The target was a single-stranded DNA-binding protein from Acetomicrobium, or possibly one domain of it: MENLTLKEKMDVNEVKISGYLHFLSGESIKENRCGRYFQCSIRRDFIDINGEPRHDYLLLRTYDPRIEEILCSLEDGAPIYVEGEARSSLGSGKMYILIKNVEPLS

The starting design was a minibinder of 90 residues: GRLTVDVSRRVGDAPRPTSQRVTAERAPTLTLRVSPDTRATARRDGDRLSVDVTAPDGEAHSSQRARGRWAILKIDVDDQRLLVKARLEN

In silico complex, binder last:
Amino acid sequence: MENLTLKEKMDVNEVKISGYLHFLSGESIKENRCGRYFQCSIRRDFIDINGEPRHDYLLLRTYDPRIEEILCSLEDGAPIYVEGEARSSLGSGKMYILIKNVEPLS
Amino acid sequence: GRLTVDVSRRVGDAPRPTSQRVTAERAPTLTLRVSPDTRATARRDGDRLSVDVTAPDGEAHSSQRARGRWAILKIDVDDQRLLVKARLEN
Repeated sequence: MENLTLKEKMDVNEVKISGYLHFLSGESIKENRCGRYFQCSIRRDFIDINGEPRHDYLLLRTYDPRIEEILCSLEDGAPIYVEGEARSSLGSGKMYILIKNVEPLS
Repeated sequence: GRLTVDVSRRVGDAPRPTSQRVTAERAPTLTLRVSPDTRATARRDGDRLSVDVTAPDGEAHSSQRARGRWAILKIDVDDQRLLVKARLEN
């Protein structure tokens, strides 16, 4: 069994999540000083602790043109699996998932 | 270059959208009639790609540097939910 050092434990930032692709209203392609990026969200449906159906819309971002191509080729509402890391926007502090890998689900 | 417009249209509570895609070679403008009253138009100007959606109850516009990738515009007009994708290649 591999033991992680404290530094390695402090470097853990992994998000693995499935849901439905949700294109943002308006434009999904944006640009900042770091370059062109694509934003969308992933919708997760769940039953809360009170038994009520709920939806989460978690923001996704990618600067990788290969990931952008995959997402832009999908239909709104397509089921997807995403691996990435939790990040926040410097100015707004809004949380998003920086996508490292995306897999369309059948 | 090749100009592509793809529109995915969901009307009301329809369980699935309908999709239409058209392409045109060496054309500066490409219009797709989504429905009798709704049109999506892509227009190139150099490396810039503009997308316009026109409907009786509204319109939307997007413009960006194409860089050979998709431009994406999602809008709601009336009871229609439209996802418009446009691309300029080569």

The site on the target combined a stretch running from Phe23 through Gly26 to Ile29, the strand residues Glu31 and Arg36, and a helix carrying Glu68, Glu69 and Cys72 that led into a loop at Leu74 to Asp76. It offered acidic side chains, exposed backbone and some hydrophobic surface. The starting binder met it mainly with its sixth, seventh and eighth strands, placing Ile72 and Leu83 against the target's Phe23 and several basic residues near the acidic ones. All structures and binding effects described here were computed, not measured.

Each mutant was made from the best design so far, called the incumbent, and compared with it. All substitutions were in the binder.

The first mutant changed Gln64 to Arg and Arg67 to His, and it ranked far worse than the starting design. Both positions lay in the sixth strand, where Gln64 had rested against the target's Ile29 and Arg67 had formed a salt bridge with its Glu31. The mutant could not be placed reliably on the target. Histidine is shorter than arginine and mostly uncharged, so it would be a poor partner for Glu31, although the two substitutions could not be judged separately.

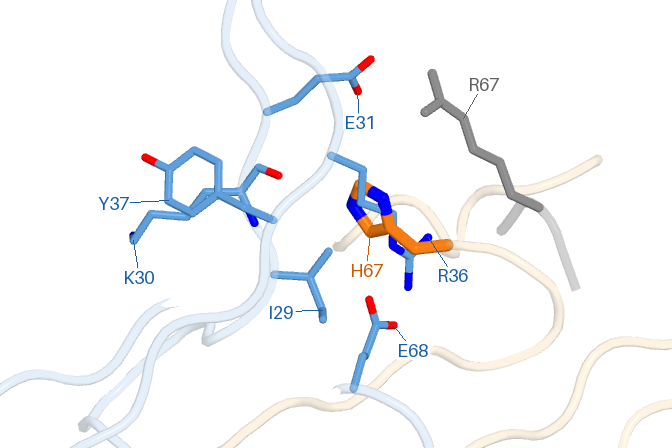
Arg67 to His, overlaid on the earlier pose near the target's Ile29, Glu31 and Arg36, with the old side chain gray, the new one orange and target residues blue. Dashes in these pictures mark polar contacts in a single prediction; the text follows the consensus of the predictions, so the two can differ.

Changing Ser63 to Lys was predicted to be very harmful. The serine, also in the sixth strand, had only grazed the target's Glu27, and with lysine the binding mode became uncertain. So slight a contact did not explain the size of the loss.

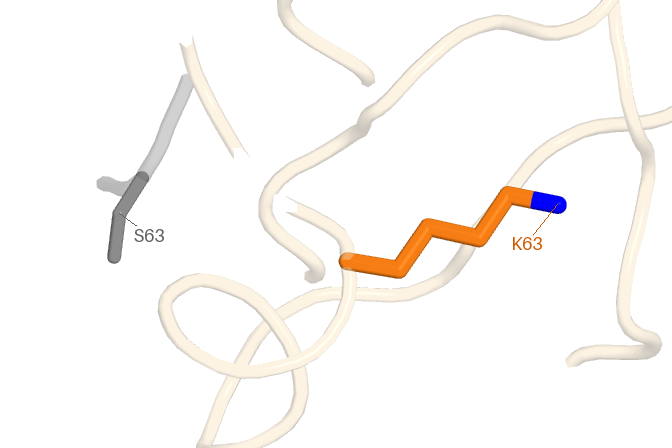
Ser63 to Lys, overlaid on the earlier pose, with no target residue close enough to be drawn.

The mutant with Ser19 changed to Glu ranked far better and became the incumbent. In the second strand, the serine had just reached the target's Glu75. The glutamate now put a negative charge near that acidic residue, which would ordinarily be unfavorable, so the local contact did not account for the gain. Elsewhere, the backbone of the binder's Arg67 gained a hydrogen bond to the target's Arg36, and the binder's Trp70 gained packing and a hydrogen bond with the target's Glu69. The binder's Arg69 gave up its packing against the target's Arg36 and Pro65 and its salt bridge to Glu68. The benefit may have come from this resettling of the interface.

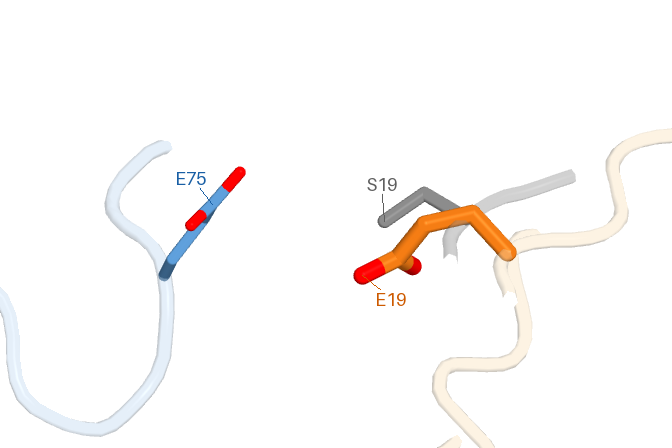
Ser19 to Glu, beside the target's Glu75.

Leu83 to Arg, made with Glu19 retained, ranked far worse. From the eighth strand, the leucine had lain against the target's Phe23, and the mutant had no dependable docked arrangement. A compact hydrocarbon side chain covers an aromatic ring well, whereas arginine probably brought a charge that was costly to bury there.

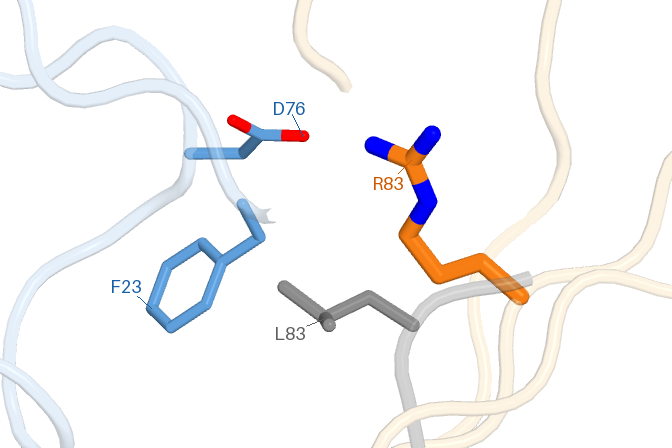
Leu83 to Arg, overlaid on the earlier pose near the target's Phe23 and Asp76.

Replacing Ala24 with Ser was predicted to do considerable harm. This second-strand alanine had made no consistent contact with the target, yet the mutant's position on the site was unresolved. The contacts offered no explanation.

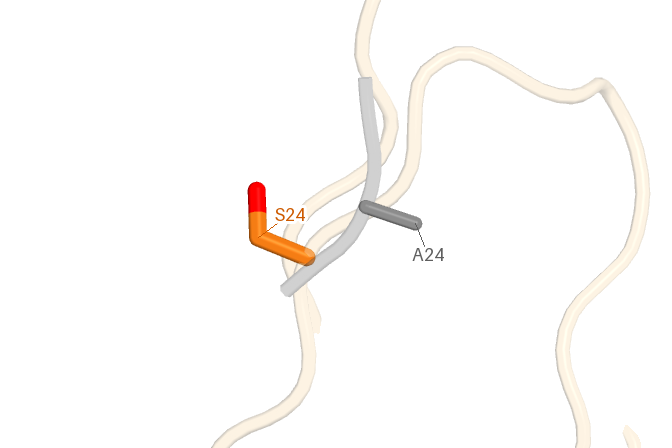
Ala24 to Ser, overlaid on the earlier pose, with no target residue within drawing range.

A mutant combining Glu25 to Asp with Gln64 to Arg ranked far below the incumbent. Position 25, in the second strand, had no lasting contact with either side chain. In the incumbent, Gln64 lay against the target's Glu27 and hydrogen-bonded to it through its own backbone; Arg64 kept only the packing. The backbone of the binder's Arg67 also lost its bond to the target's Arg36, and its Ile72 lost a backbone pairing with the target's Ser28. The pattern suggested a disturbed fit along the strands, though neither substitution was isolated.

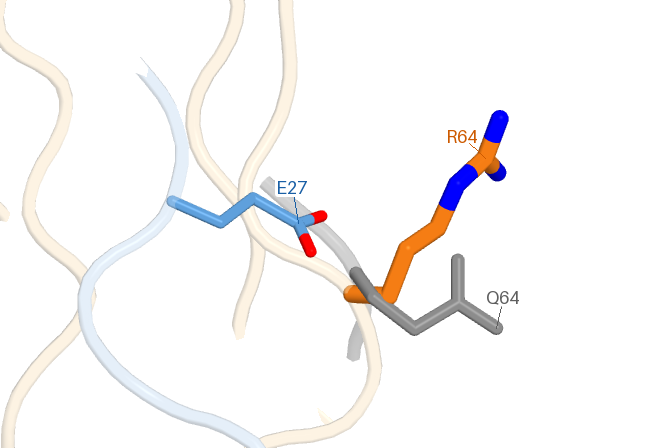
Gln64 to Arg, beside the target's Glu27.

Gln64 to Arg and Arg67 to His were then combined in the Glu19 background, and the mutant ranked far worse. No trustworthy complex emerged. Gln64 had engaged the target's Glu27, while Arg67 had held Glu31 with its side chain and Arg36 with its backbone. Glu19 evidently did not make this pair tolerable.

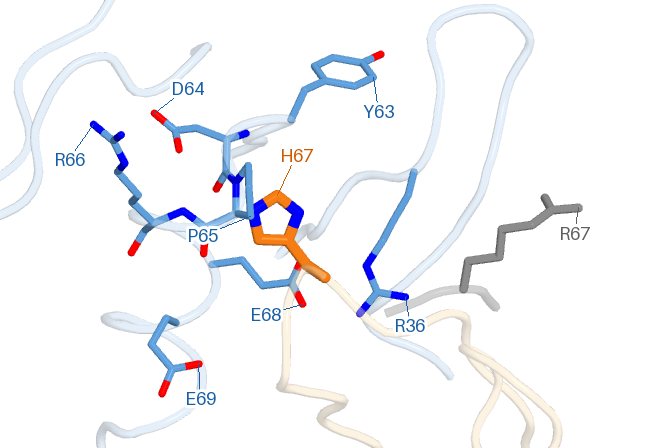
Arg67 to His, overlaid on the earlier pose near the target's Arg36, Pro65, Glu68 and Glu69.

Arg69 to Pro together with Leu73 to Val was predicted to be helpful, and this mutant became the incumbent. Position 69 lay in the loop joining the sixth and seventh strands. The arginine had only brushed the target's Arg36, and the proline made similarly light contact with Arg36 and Glu68. Val73, in the seventh strand, sat against the target's Gly26 as the leucine had. The new hydrogen bonds appeared elsewhere, from the binder's Gln64 to the backbone of the target's Ile29 and from the backbone of the binder's Gly68 to the target's Arg36. Proline can stiffen a turn and valine favors strands, so either might have steadied the binding edge, but this comparison could not divide the credit.

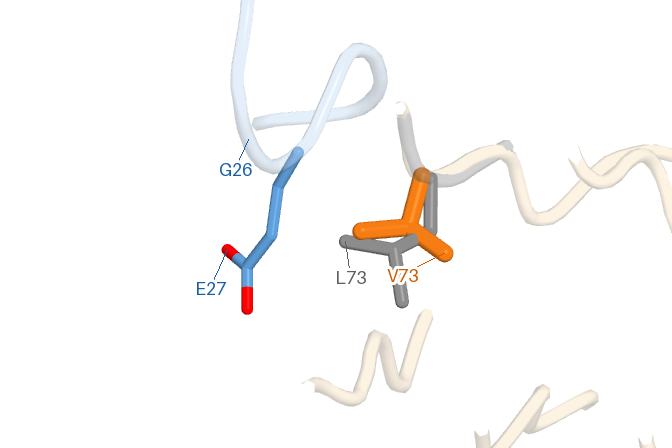
Leu73 to Val, beside the target's Gly26 and Glu27.

Arg67 to His, made alone in the design carrying Glu19, Pro69 and Val73, ranked far worse. The histidine made no persistent contact with the target, so both the salt bridge to Glu31 and the backbone bond to Arg36 were gone. The binder's Lys85 also came away from the target's Phe23. This substitution was therefore damaging in its own right, probably because the position needed the reach and charge of arginine.

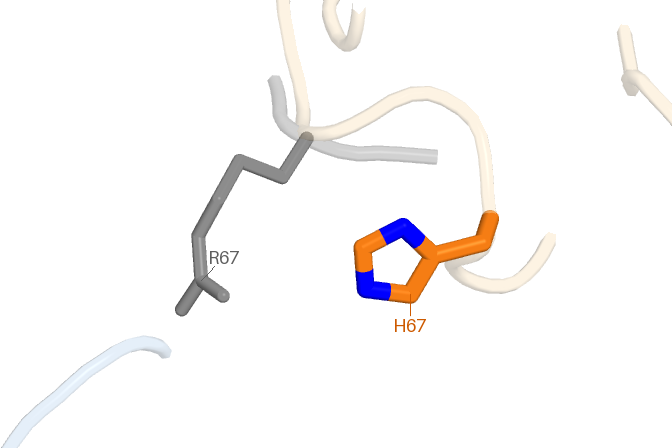
Arg67 to His, with the old binder overlaid on the new pose and no target residue near enough to be drawn.

Pairing Gln64 to Arg with Val73 to Leu was predicted to be strongly harmful. Gln64 had fitted against the target's Glu27 and Ile29 and bonded to the backbone of the latter, while Val73 had covered Gly26. The mutant's placement was too uncertain to assign contacts. Since leucine had been accommodated at 73 in earlier designs, Arg64 was the likelier cause, though this remained an inference.

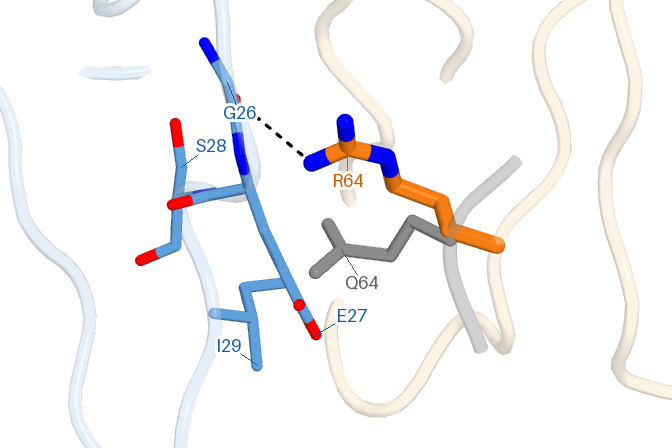
Gln64 to Arg, beside the target's Gly26, Glu27, Ser28 and Ile29.

The mutant that returned Pro69 to Arg ranked worse. In place of the proline's light contacts with the target's Arg36 and Glu68, the arginine made a marginal one with Glu69. The binder's Trp70 gained contact with the target's Ser73, but the backbone bond from the binder's Gly68 to the target's Arg36 disappeared. Because Val73 was unchanged, this mutant isolated a contribution from the proline, which probably shaped the loop so that its neighbor could make that bond.

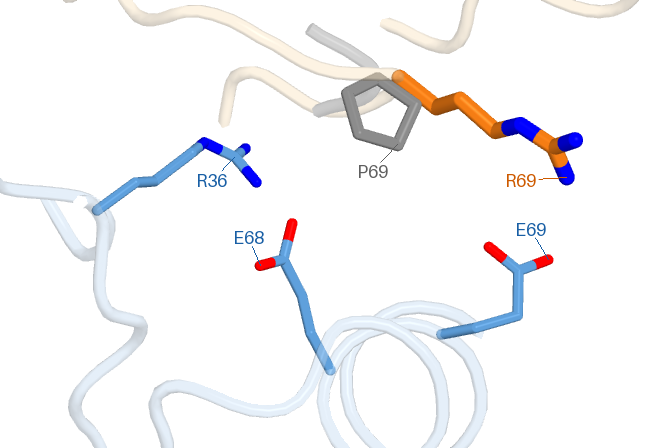
Pro69 to Arg, near the target's Arg36, Glu68 and Glu69.

With Lys85 changed to Ala, the design ranked much worse. This eighth-strand lysine had lain against the target's Phe23 and hydrogen-bonded to the backbone of its Cys72 and Leu74, and without it no well-defined complex was predicted. Lysine suits such a spot because its hydrocarbon stem can cover a ring while its amino group reaches the carbonyls exposed at the end of a helix. Alanine could supply neither function.

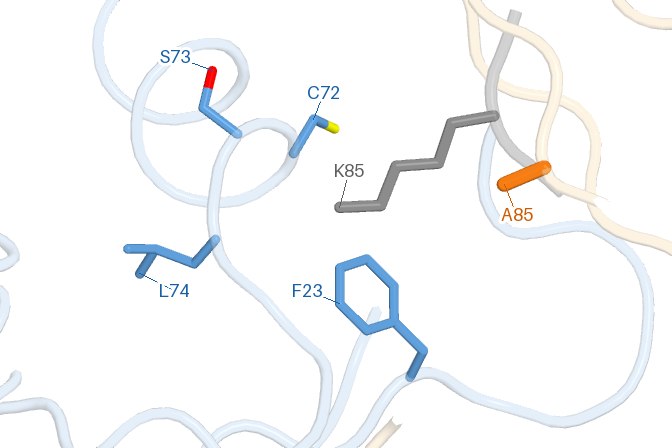
Lys85 to Ala, overlaid on the earlier pose near the target's Phe23, Cys72, Ser73 and Leu74.

The substitution of Ala66 to Asp was predicted to be highly detrimental. The alanine, in the sixth strand, had nestled against the target's Ile29, and the mutant could not be docked with any assurance. A carboxylate pressed against that hydrophobic side chain would probably lose water without gaining a partner.

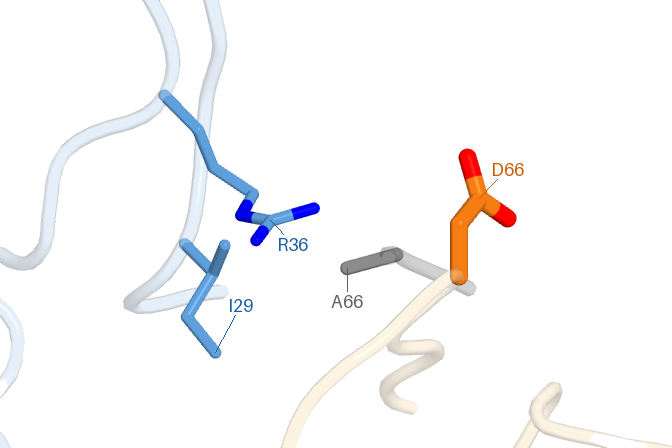
Ala66 to Asp, near the target's Ile29 and Arg36.

Gln64 to Arg combined with Pro69 to Arg ranked far worse. Arg64 still touched the target's Glu27 but lacked the glutamine's packing and hydrogen bond with Ile29, and Arg69 found no regular partner. The backbones of the binder's Gly68 and Trp70 lost their bonds to the target's Arg36, and the binder's Ile72 lost its pairing with Ser28. The decline exceeded that with Arg69 alone, suggesting that Arg64 carried a cost of its own despite the nearby glutamate.

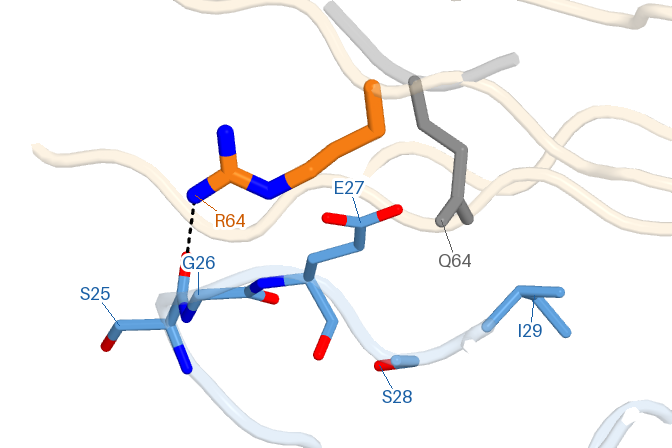
Gln64 to Arg, alongside the target's Ser25 to Ile29.

A mutant carrying Gly68 to Glu and Ala71 to Asn fell far behind the incumbent in rank. The loop glycine had bonded through its backbone to the target's Arg36, and the seventh-strand alanine had lightly touched the target's Ile29. The prediction left the mutant's orientation in doubt. The turn may have needed glycine's conformational freedom, or asparagine may have been too large and polar beside Ile29.

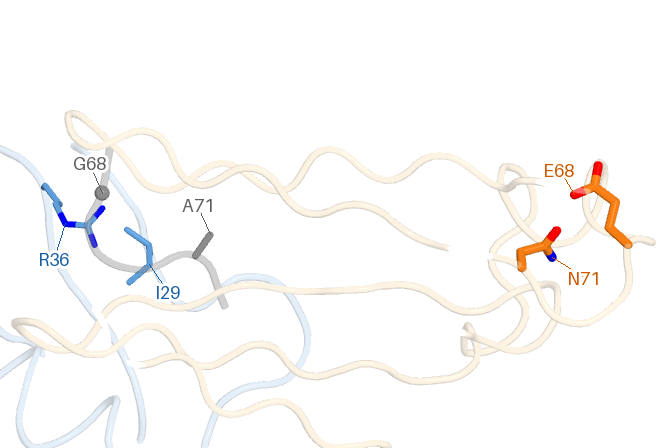
Gly68 to Glu and Ala71 to Asn, overlaid on the earlier pose near the target's Ile29 and Arg36.

Changing Gln64 to Ala was predicted to be severely harmful. The shorter side chain could not be expected to reproduce the glutamine's packing against the target's Glu27 and Ile29 or its bond to the Ile29 backbone, and no credible binding mode was found. Read with the arginine mutants, this suggested that the position called for a neutral hydrogen-bonding group of the right length.

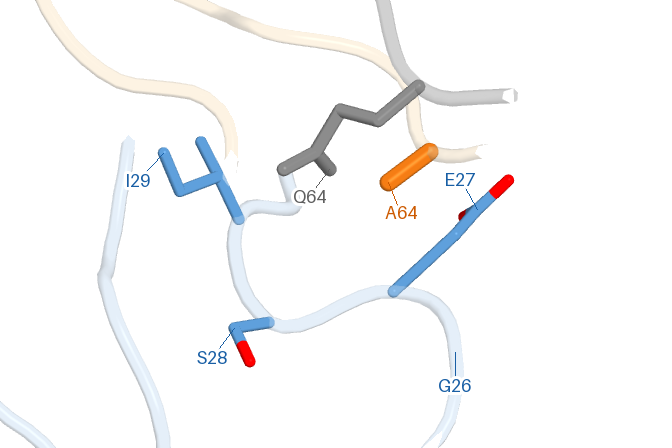
Gln64 to Ala, beside the target's Gly26, Glu27, Ser28 and Ile29.

Lys85 to Gln with Arg87 to Ile ranked far worse. These eighth-strand residues had engaged the target's helix, Lys85 through the backbone of Cys72 and Leu74 and Arg87 through a salt bridge to Glu69. The mutant had no convincing position on the target. Removing both positive charges beside an acidic surface was a plausible cause, but the share due to each was unknown.

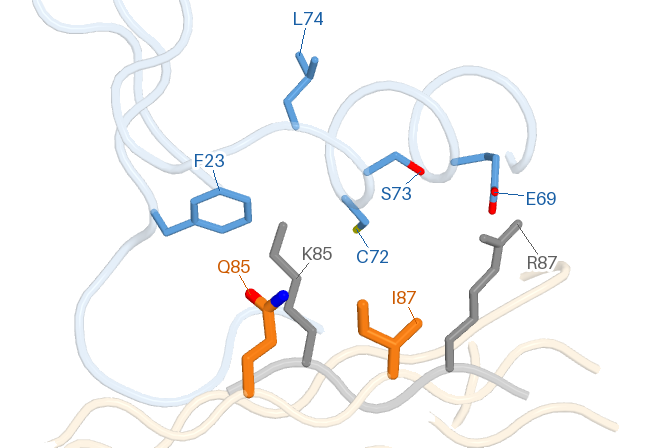
Lys85 to Gln and Arg87 to Ile, overlaid on the earlier pose near the target's Phe23, Glu69, Cys72 and Leu74.

Gln64 to Val together with Lys74 to Glu was predicted to be very harmful. The seventh-strand lysine had lain against the target's Phe23 and Leu24, bonded to the backbone of Phe23 and Gly26, and formed a salt bridge with Asp76. The mutant's complex could not be modelled reliably. Glutamate would be expected to repel Asp76, and valine could not replace the glutamine's bond to the target's Ile29, so either substitution might have been responsible.

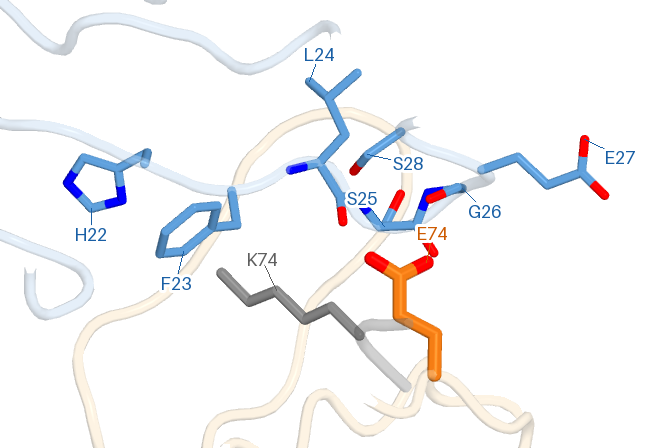
Lys74 to Glu, alongside the target's His22 to Ser28.

The best design overall carried Ser19 to Glu, Arg69 to Pro and Leu73 to Val. It ranked far better than the starting design, and its interface was predicted with confidence.

Its sequence was: GRLTVDVSRRVGDAPRPTEQRVTAERAPTLTLRVSPDTRATARRDGDRLSVDVTAPDGEAHSSQRARGPWAIVKIDVDDQRLLVKARLEN

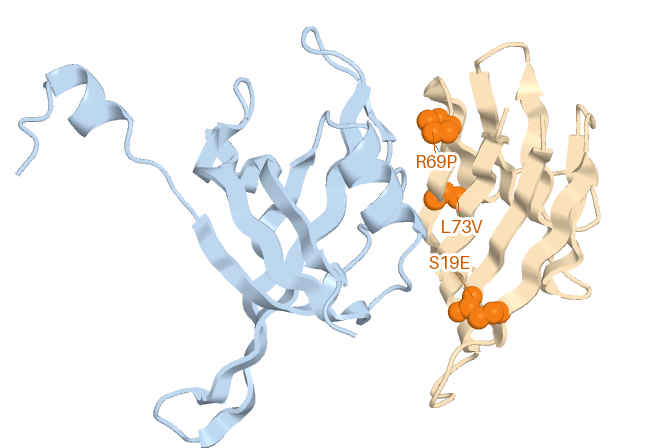
The whole final complex, with the target pale blue, the binder pale orange and the side chains that differ from the start shown as orange spheres.

Taken together, the predictions favored a binder that followed the target's exposed backbone, covered its hydrophobic patches and met its acidic residues with long basic side chains. Single substitutions supported nonpolar Leu83 against the target's Phe23, small Ala66 and neutral, polar Gln64 at its Ile29, Arg67 at its Glu31, and Lys85 at the end of its helix. The binder's Lys74 and Arg87 supplied salt bridges to the target's Asp76 and Glu69, but were changed only in combination. Its Trp70 and Ile72 provided hydrophobic bulk against the target's Cys72 and were never varied.

The predictions also favored a Gly68 and Pro69 turn that presented backbone to the target's Arg36, and Glu19 for reasons its own contact did not reveal. Val73 was retained without a separately established benefit. They disfavored charged residues at binder positions 66 and 83, replacement of Gln64, and removal of the basic side chains that had partners. Adding positive charge near an acidic residue was no general remedy, since every mutant with a new lysine or arginine at position 63, 64, 69 or 83 ranked below its incumbent.